# Nanobody mutations against the immunity protein Imm1

The target was the immunity protein Imm1 from Rugosimonospora.

Target sequence: MTTYTMAWGWDDDDPSGQHTIRVQTVEDVDTALNRLASDGAVRVIDVYEGVWAEGQPTPPYGFQLVWGHPERAALTWLGDDPAIAADPSLPEWTEPIPNDQDETPPHHTRITPAQVREALHQYIHTRRQPTNVRWEQH

Starting nanobody, numbered sequentially: QVQLQESGGGLVQAGGSLRLSCAASGSKISSAFMTWYRQAPGKQREWVATMNGAGGTQYASSVEGRFTLSRDNAKNTVYLQMNSLKPEDTAVYYCNLLKRINLYWGQGTQVTVSS

Predicted complex (target, then binder):
């Protein structure tokens, strides 16, 4: 069974202070996503296969996502042909969505929390780029 | 605004070496993920290697042992040392900077490895 890491809370002044959680199942992913949305904070979360430790080789990122806003999220694929996820039926969100690292670019906001959750479920099951959303080359 | 400028590409015979440079402005490379991708004509843009903000590195299996990432934070520049080059390494090499959800690209530098 493959282990994935979800990581957040990066601080350039204190890199050791970031948070991580190991996930293996879609239930683990859902528990983590629910917890991270429960306090009203919007966060950038890295999701990747394996375990990251200080000084070890960086794994290729699976995703970077913006999570916690009730209406919109963001999702970026970091493998081959890196790309931004979008739902072509959704407009950009009408206001900036601040997150714990910066502001979320409006063109990244064309995706919902439910769509990101489904994308992560597919990723955990397949280890491949999800197919439930459109991928736009950045 | 973040800008990336690649350099160091060229024509080299198989077995040779090249060093690519990516000079960044508008963001510190130590606060970003610095990645090299490459693209041959008609192919996907393939991930080659990534350096995180702490300086940890990861390589694609096709280049591991032959390519080495390094950086000079004072010059805000990342380097890709490419040794034991093969014709299959022929591609445009792109530097990428990921600063938390924002991807920035250079214009690319051509590497051609002749047999």
């Amino acid at each position: 069974m493959t282990t994935y890491t979800m990581a957040w809370g990066w601080d350039d002044d204190d890199p050791s202070g970031q948070h991580t959680i190991r996930v293996q199942t879609v239930e683990d992913v859902d528990t983590a996503l629910n917890r991270l949305a429960s306090d009203g904070a919007v966060r950038v979360i890295d999701v990747y296969e394996g375990v990251w430790a200080e000084g070890q080789p960086t794994p290729p990122y699976g995703f970077q996502l913006v999570w916690g806003h009730p209406e919109r999220a963001a999702l970026t694929w970091l493998g081959d042909d890196p790309a931004i996820a979008a739902d072509p039926s959704l407009p950009e969100w009408t206001e900036p969505i601040p997150n714990d690292q910066d502001e979320t670019p409006p063109h990244h906001t064309r995706i919902t929390p439910a769509q990101v959750r489904e994308a992560l479920h597919q990723y955990i099951h397949t280890r491949r780029q999800p197919t439930n959303v459109r991928w736009e080359q950045h | 605004q973040v800008q990336l400028q690649e350099s160091g590409g060229g024509l080299v015979q198989a077995g040779g070496s090249l060093r690519l440079s990516c000079a960044a402005s508008g963001s510190k490379i130590s606060s970003a993920f610095m990645t090299w991708y490459r693209q041959a004509p008609g192919k996907q843009r393939e991930w080659v290697a990534t350096m995180n903000g702490a300086g940890g590195t990861q390589y694609a299996s096709s280049v591991e042992g032959r390519f080495t990432l390094s950086r000079d934070n004072a010059k805000n520049t990342v380097y890709l040392q490419m040794n034991s080059l093969k014709p299959e390494d022929t591609a445009v090499y792109y530097c990428n900077l990921l600063k938390r959800i924002n991807l920035y690209w250079g214009q690319g530098t051509q590497v051609t490895v002749s047999s």

Every structure here was modeled, and every verdict on binding is a prediction drawn from the modeled interface, not a measurement.

Step 1. We began in the nanobody's CDR3 with I101K+N102S. I101 had packed against target V44, Q64, V66, T104 and P105, and N102 against P105. Predicted affinity was far lower, and the starting design remained the baseline. No reliable pose emerged. Putting a charge among those valines may have been costly, though the serine could share the blame.

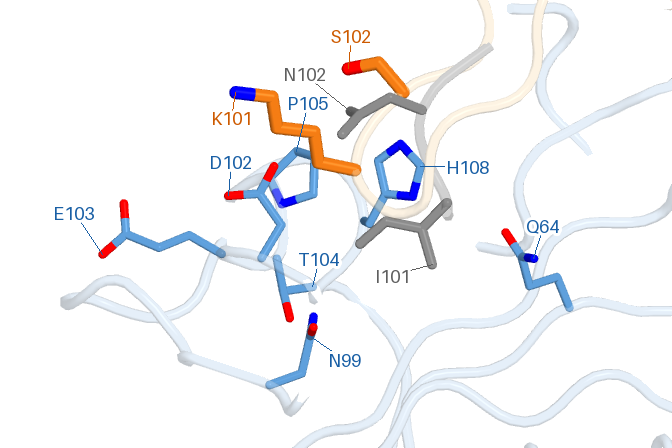
I101K+N102S laid onto the earlier pose near target Q64, T104 and P105, with old side chains gray, new ones orange and target residues blue. Dashes in these pictures mark polar contacts in a single prediction; only those that persist from model to model count as bonds in the text.

Step 2. Next came N52Y in CDR2, where the asparagine had rested against target W52. This mutation alone made a much poorer predicted binder and was dropped. The model could not place the nanobody with confidence; perhaps the ring needed more room than the site offered.

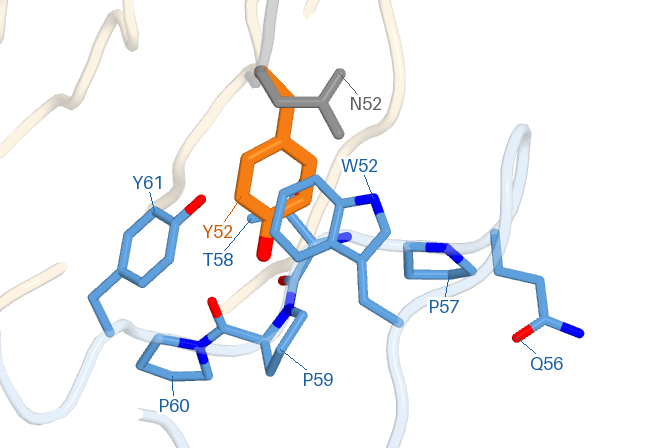
N52Y laid onto the earlier pose beside target W52, T58 and P60.

Step 3. K99R+R100S changed two CDR3 neighbors. K99 had no steady contact, while R100 lay against target W10 and Q101. The pair outperformed the baseline in silico and replaced it. R99 formed a salt bridge with target D102 and a hydrogen bond to the Q101 backbone. S100 hydrogen-bonded to target N99 and, through its backbone, to Q64. Either residue could have helped by finding polar partners.

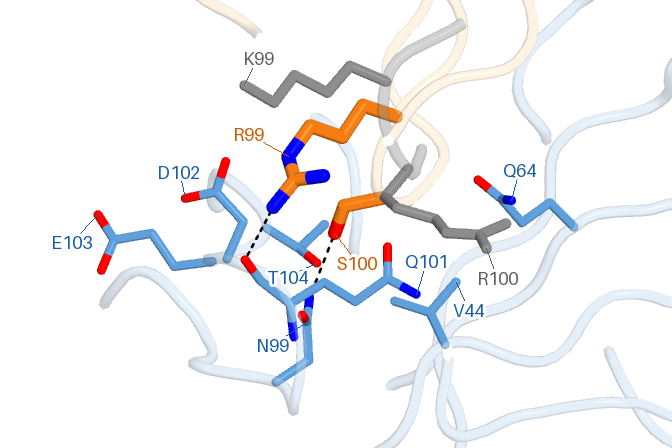
K99R+R100S with target Q64, N99, Q101 and D102.

Step 4. In S30T+L103A, the CDR1 serine had only grazed target W10 and D12, while the CDR3 leucine packed against T76, P82, A83 and I84. The calculation disfavored the pair, so the baseline stood. The pose shifted, T30 made no lasting contact, and A103 merely brushed target H138. Alanine was probably too short to cover the leucine's largely nonpolar patch.

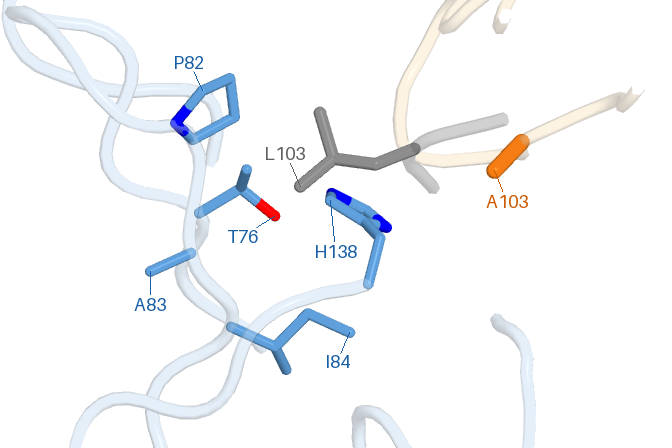
L103A with target T76, P82, I84 and H138.

Step 5. Q58Y+R99T altered a CDR2 glutamine that lay along target T58, P59 and P60, and the arginine that bonded to Q101 and D102. The variant was expected to be a much weaker binder and was set aside. It had no dependable pose. Threonine cannot form a salt bridge, and tyrosine may have crowded the target loop, but we could not separate the two effects.

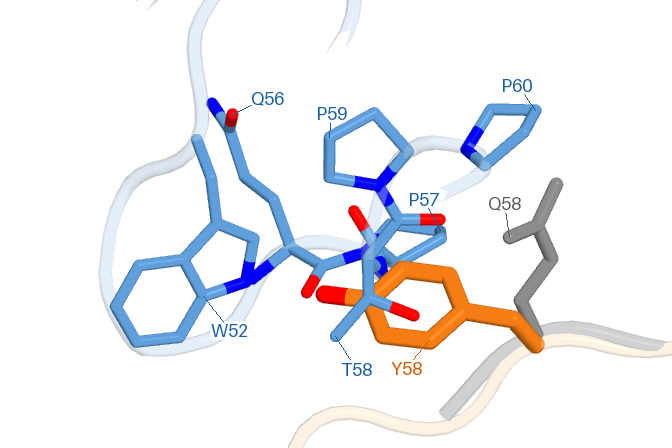
Q58Y laid onto the earlier pose near target T58, P59 and P60.

Step 6. N102D+L103A took us back to CDR3. N102 had touched target P105 and hydrogen-bonded to H108, and L103 covered the patch around T76 and P82. This pair underperformed badly in silico and was discarded. With no trustworthy pose, lost leucine packing was a plausible cause, and the aspartate's part remained unknown.

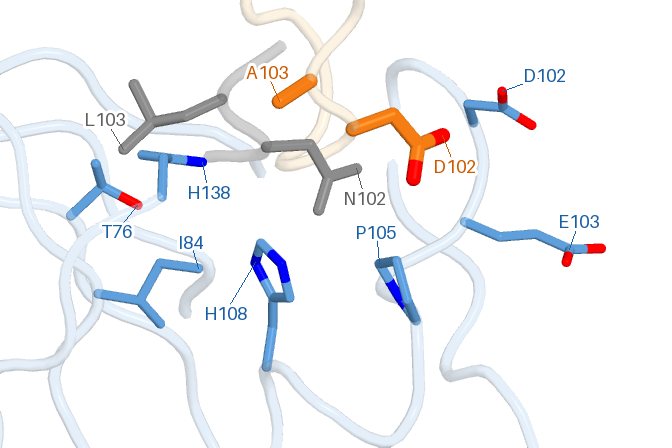
N102D+L103A with target T76, I84, P105 and H108.

Step 7. Then came G53P+I101V. The CDR2 glycine had scarcely reached target W10, while I101 packed against Q64, L65, V66, A74 and H108. Predicted affinity rose, and this became the baseline. P53 now packed on W10. V101 kept the isoleucine's partners and backbone bonds to Q64 and T76, adding contact with P105 and a backbone bond to H108. Proline may have supplied a rigid surface for the tryptophan, or valine may have let CDR3 seat more snugly.

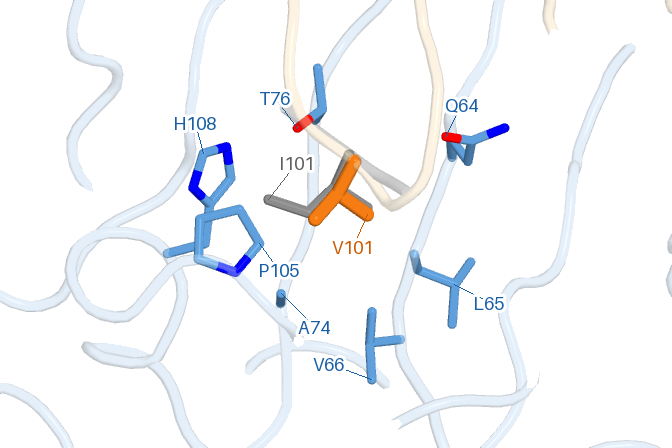
I101V with target Q64, V66, A74, T76 and H108.

Step 8. K28H+N52V changed a CDR1 lysine that skimmed target D12 and the asparagine resting on target W52. The calculation strongly disfavored the result, and we kept the baseline. H28 had no steady partner, V52 hardly reached target T58, and nanobody T50 and Q58 both lost contact with target W52. A branched, nonpolar residue may have unsettled CDR2, although it was not tested alone.

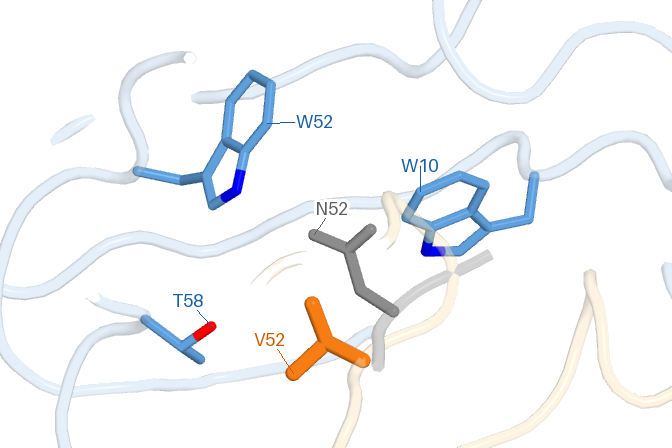
N52V with target W10, W52 and T58.

Step 9. A54P+Y59F lay entirely in CDR2. A54 had packed on target W10, and Y59 lightly touched Q56, P57 and T58. This was a poorer predicted binder and went no further. P54 still met W10, but F59 made no steady contact, and nanobody F33 and W47 lost their packing on target W10 and P60, respectively. A second consecutive proline might have strained the loop.

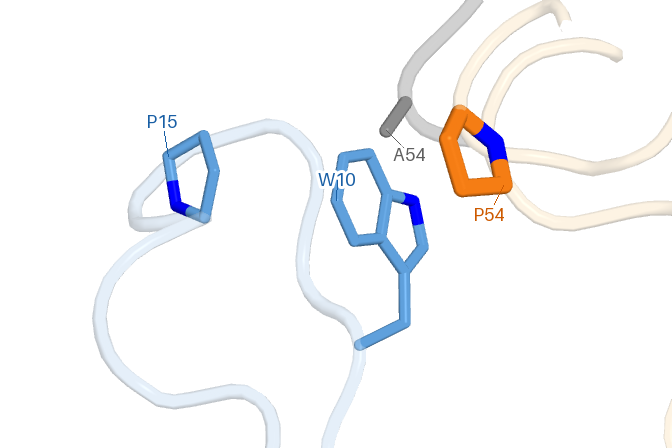
A54P with target W10 and P15.

Step 10. S100W replaced a serine that hydrogen-bonded to target N99 and the E103 backbone, while its own backbone bonded to Q64 and Q101. Predicted affinity fell sharply, leaving the baseline in place. The tryptophan packed on target W10, V44 and Q101, but only the bond to Q64 survived, and the pose shifted. The added surface apparently could not repay the lost polar network.

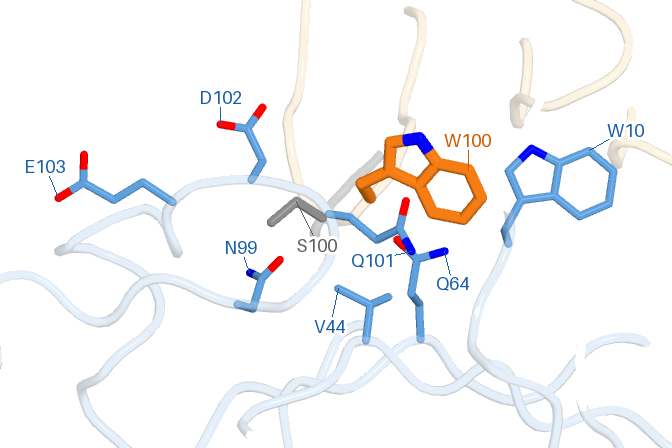
S100W with target W10, V44, N99 and Q101.

Step 11. In T50W+V101G, the CDR2 threonine had touched target W52 and P60, and the valine had nestled against the Q64 to V66 strand, A74, P105 and H108. The pair was expected to bind far more weakly and was not kept. W50 moved to target T58 and L78, hydrogen-bonding to the former. G101 retained backbone bonds to Q64 and T76 but lost all the packing. An emptied pocket was a likely cost, possibly compounded by the tryptophan's bulk.

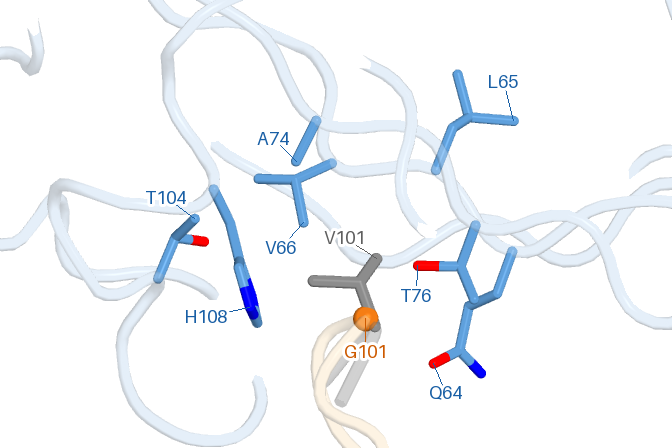
V101G with target Q64, V66, A74 and T76.

Step 12. S31P+T57S changed a CDR1 serine hydrogen-bonded to target D12 and a CDR2 threonine that brushed target residues W52 to G55. It underperformed in silico, so the baseline held. P31 could only pack against D12, S57 grazed target P57, and nanobody T50 and Q58 again came off target W52. Either the missing hydrogen bond or the looser CDR2 could have mattered.

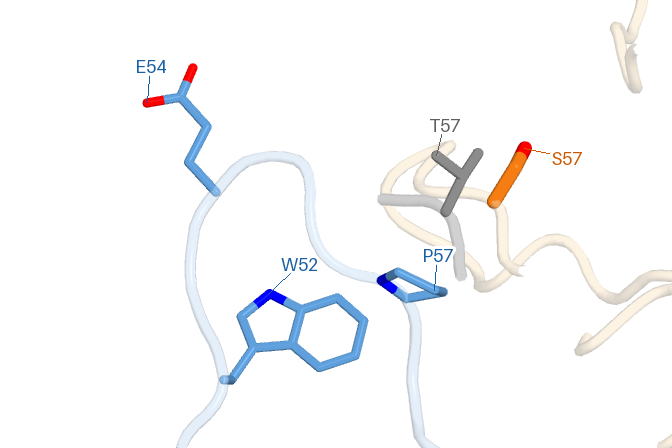
T57S with target W52, E54 and P57.

Step 13. N52L+T57V put hydrophobic residues where the asparagine had packed on target W52 and the threonine had skirted the same loop. Predicted affinity was lower, and neither mutation was retained. L52 made only glancing contact with target Y48 and W52, and V57 had no steady contact. Polar groups seemed to have been given up for little packing in return.

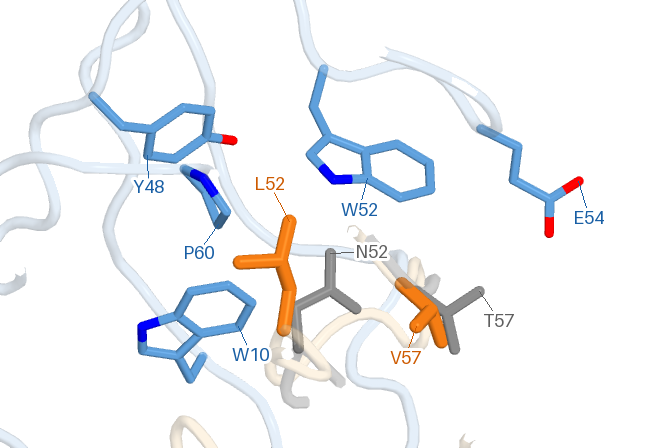
N52L+T57V with target W10, Y48 and W52.

Step 14. N102E changed the CDR3 asparagine lying against target P105 and H108. It gave a better predicted binder and became the baseline. The glutamate hydrogen-bonded to both H107 and H108 in a target helix. Its extra reach probably brought the carboxylate within range of both histidines, outweighing the loss of the contacts from nanobody S31 to D12 and from V101 to P105.

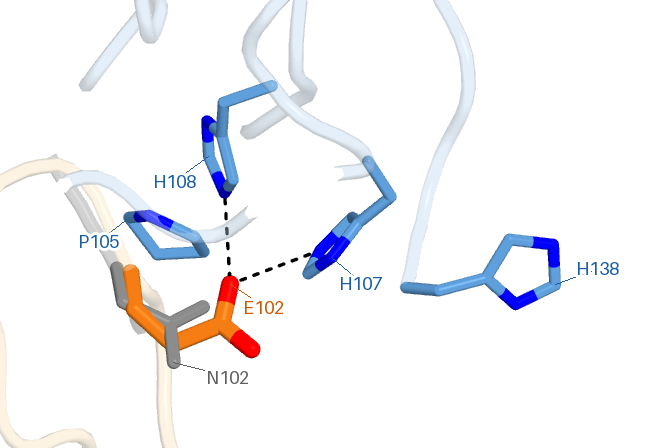
N102E with target P105, H107 and H108.

Step 15. We then tried N52Y+V101L. By now N52 packed on target W10, while V101 still sat against Q64, L65, V66, A74 and H108. The variant was expected to be a far weaker binder and was dropped. No convincing pose appeared. Tyrosine had already been damaging on its own, so we learned little about whether leucine could fit.

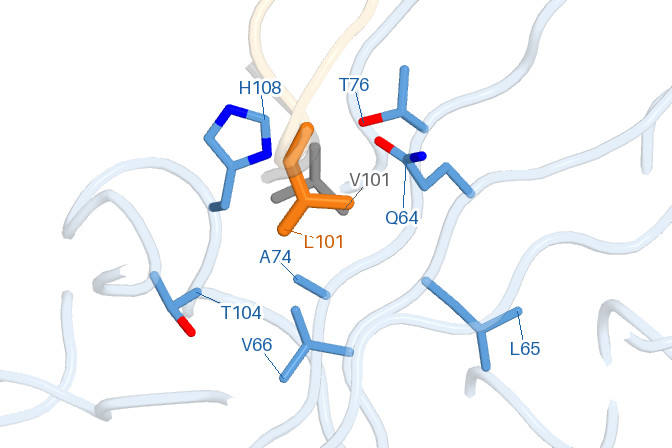
V101L with target Q64, V66, A74 and H108.

Step 16. S100I revisited the serine bonded to target Q64, N99, Q101 and E103. It was heavily disfavored by the calculation, and the baseline stayed. Isoleucine packed on target V44, Q101 and D102 but kept only the backbone bond to Q64. Nanobody framework residue Q44 also lost target D81. As with tryptophan, nonpolar bulk seemed a poor substitute for the hydroxyl.

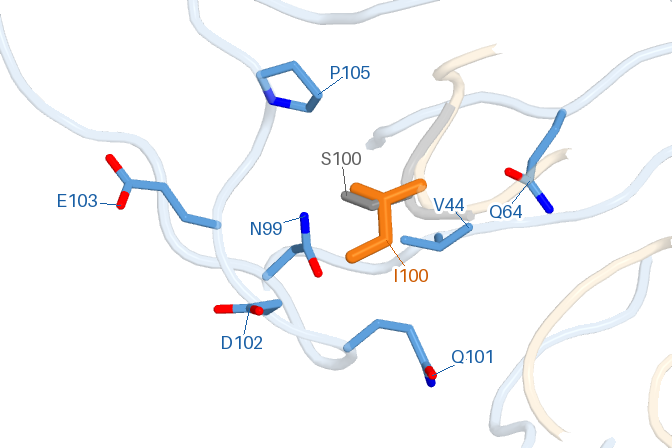
S100I with target V44, Q64, N99 and Q101.

Step 17. S31W+S100A changed a serine that now only brushed target D12, together with the hydrogen-bonding serine in CDR3. The pair was a poorer predicted binder and was not adopted. W31 packed on D12. A100 kept the backbone bonds to target Q64 and Q101 but lost those to N99 and E103. This suggested that small size preserved the backbone fit while the hydroxyl added something more, though W31 clouded the comparison.

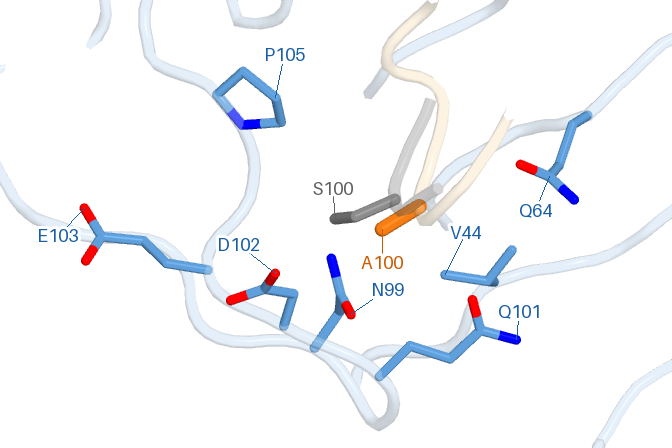
S100A with target Q64, N99, Q101 and E103.

The best design was the one from step 14. It carried G53P+K99R+R100S+I101V+N102E, had a confidently modeled interface, and was a far better predicted binder than the start.

Final sequence: QVQLQESGGGLVQAGGSLRLSCAASGSKISSAFMTWYRQAPGKQREWVATMNPAGGTQYASSVEGRFTLSRDNAKNTVYLQMNSLKPEDTAVYYCNLLRSVELYWGQGTQVTVSS

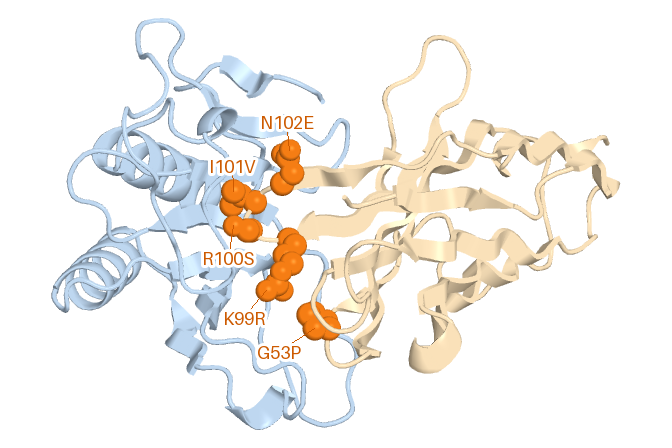
The final complex, with the target pale blue, the nanobody pale orange and the side chains that differ from the start as orange spheres.

So what did this target want? The predictions favored a CDR3 with a distinct job at each position. Serine at 100 bonded to target N99 and E103. Valine at 101 packed against the strands carrying Q64, V66 and A74, while its backbone bonded to Q64, T76 and H108. Glutamate at 102, the only gain traced to a single mutation, reached H107 and H108. Around them, nanobody R99 met target Q101, L98 covered Q64 and L78, and L103 covered T76 and P82.

In CDR2, the favored design set compact N52, P53 and A54 against target W10, with Q58 along T58 and P59. Framework residues Y37, Q44, R45, W47 and W105 met the target loop from L78 to P82, though they were never varied.

The clearest things to avoid, by these calculations, were tyrosine at nanobody position 52 and large hydrophobic residues at 100. Designs with valine or leucine at 52, with lysine, glycine or leucine at 101, or with alanine at 103 were also disfavored, but each of those came with a second mutation.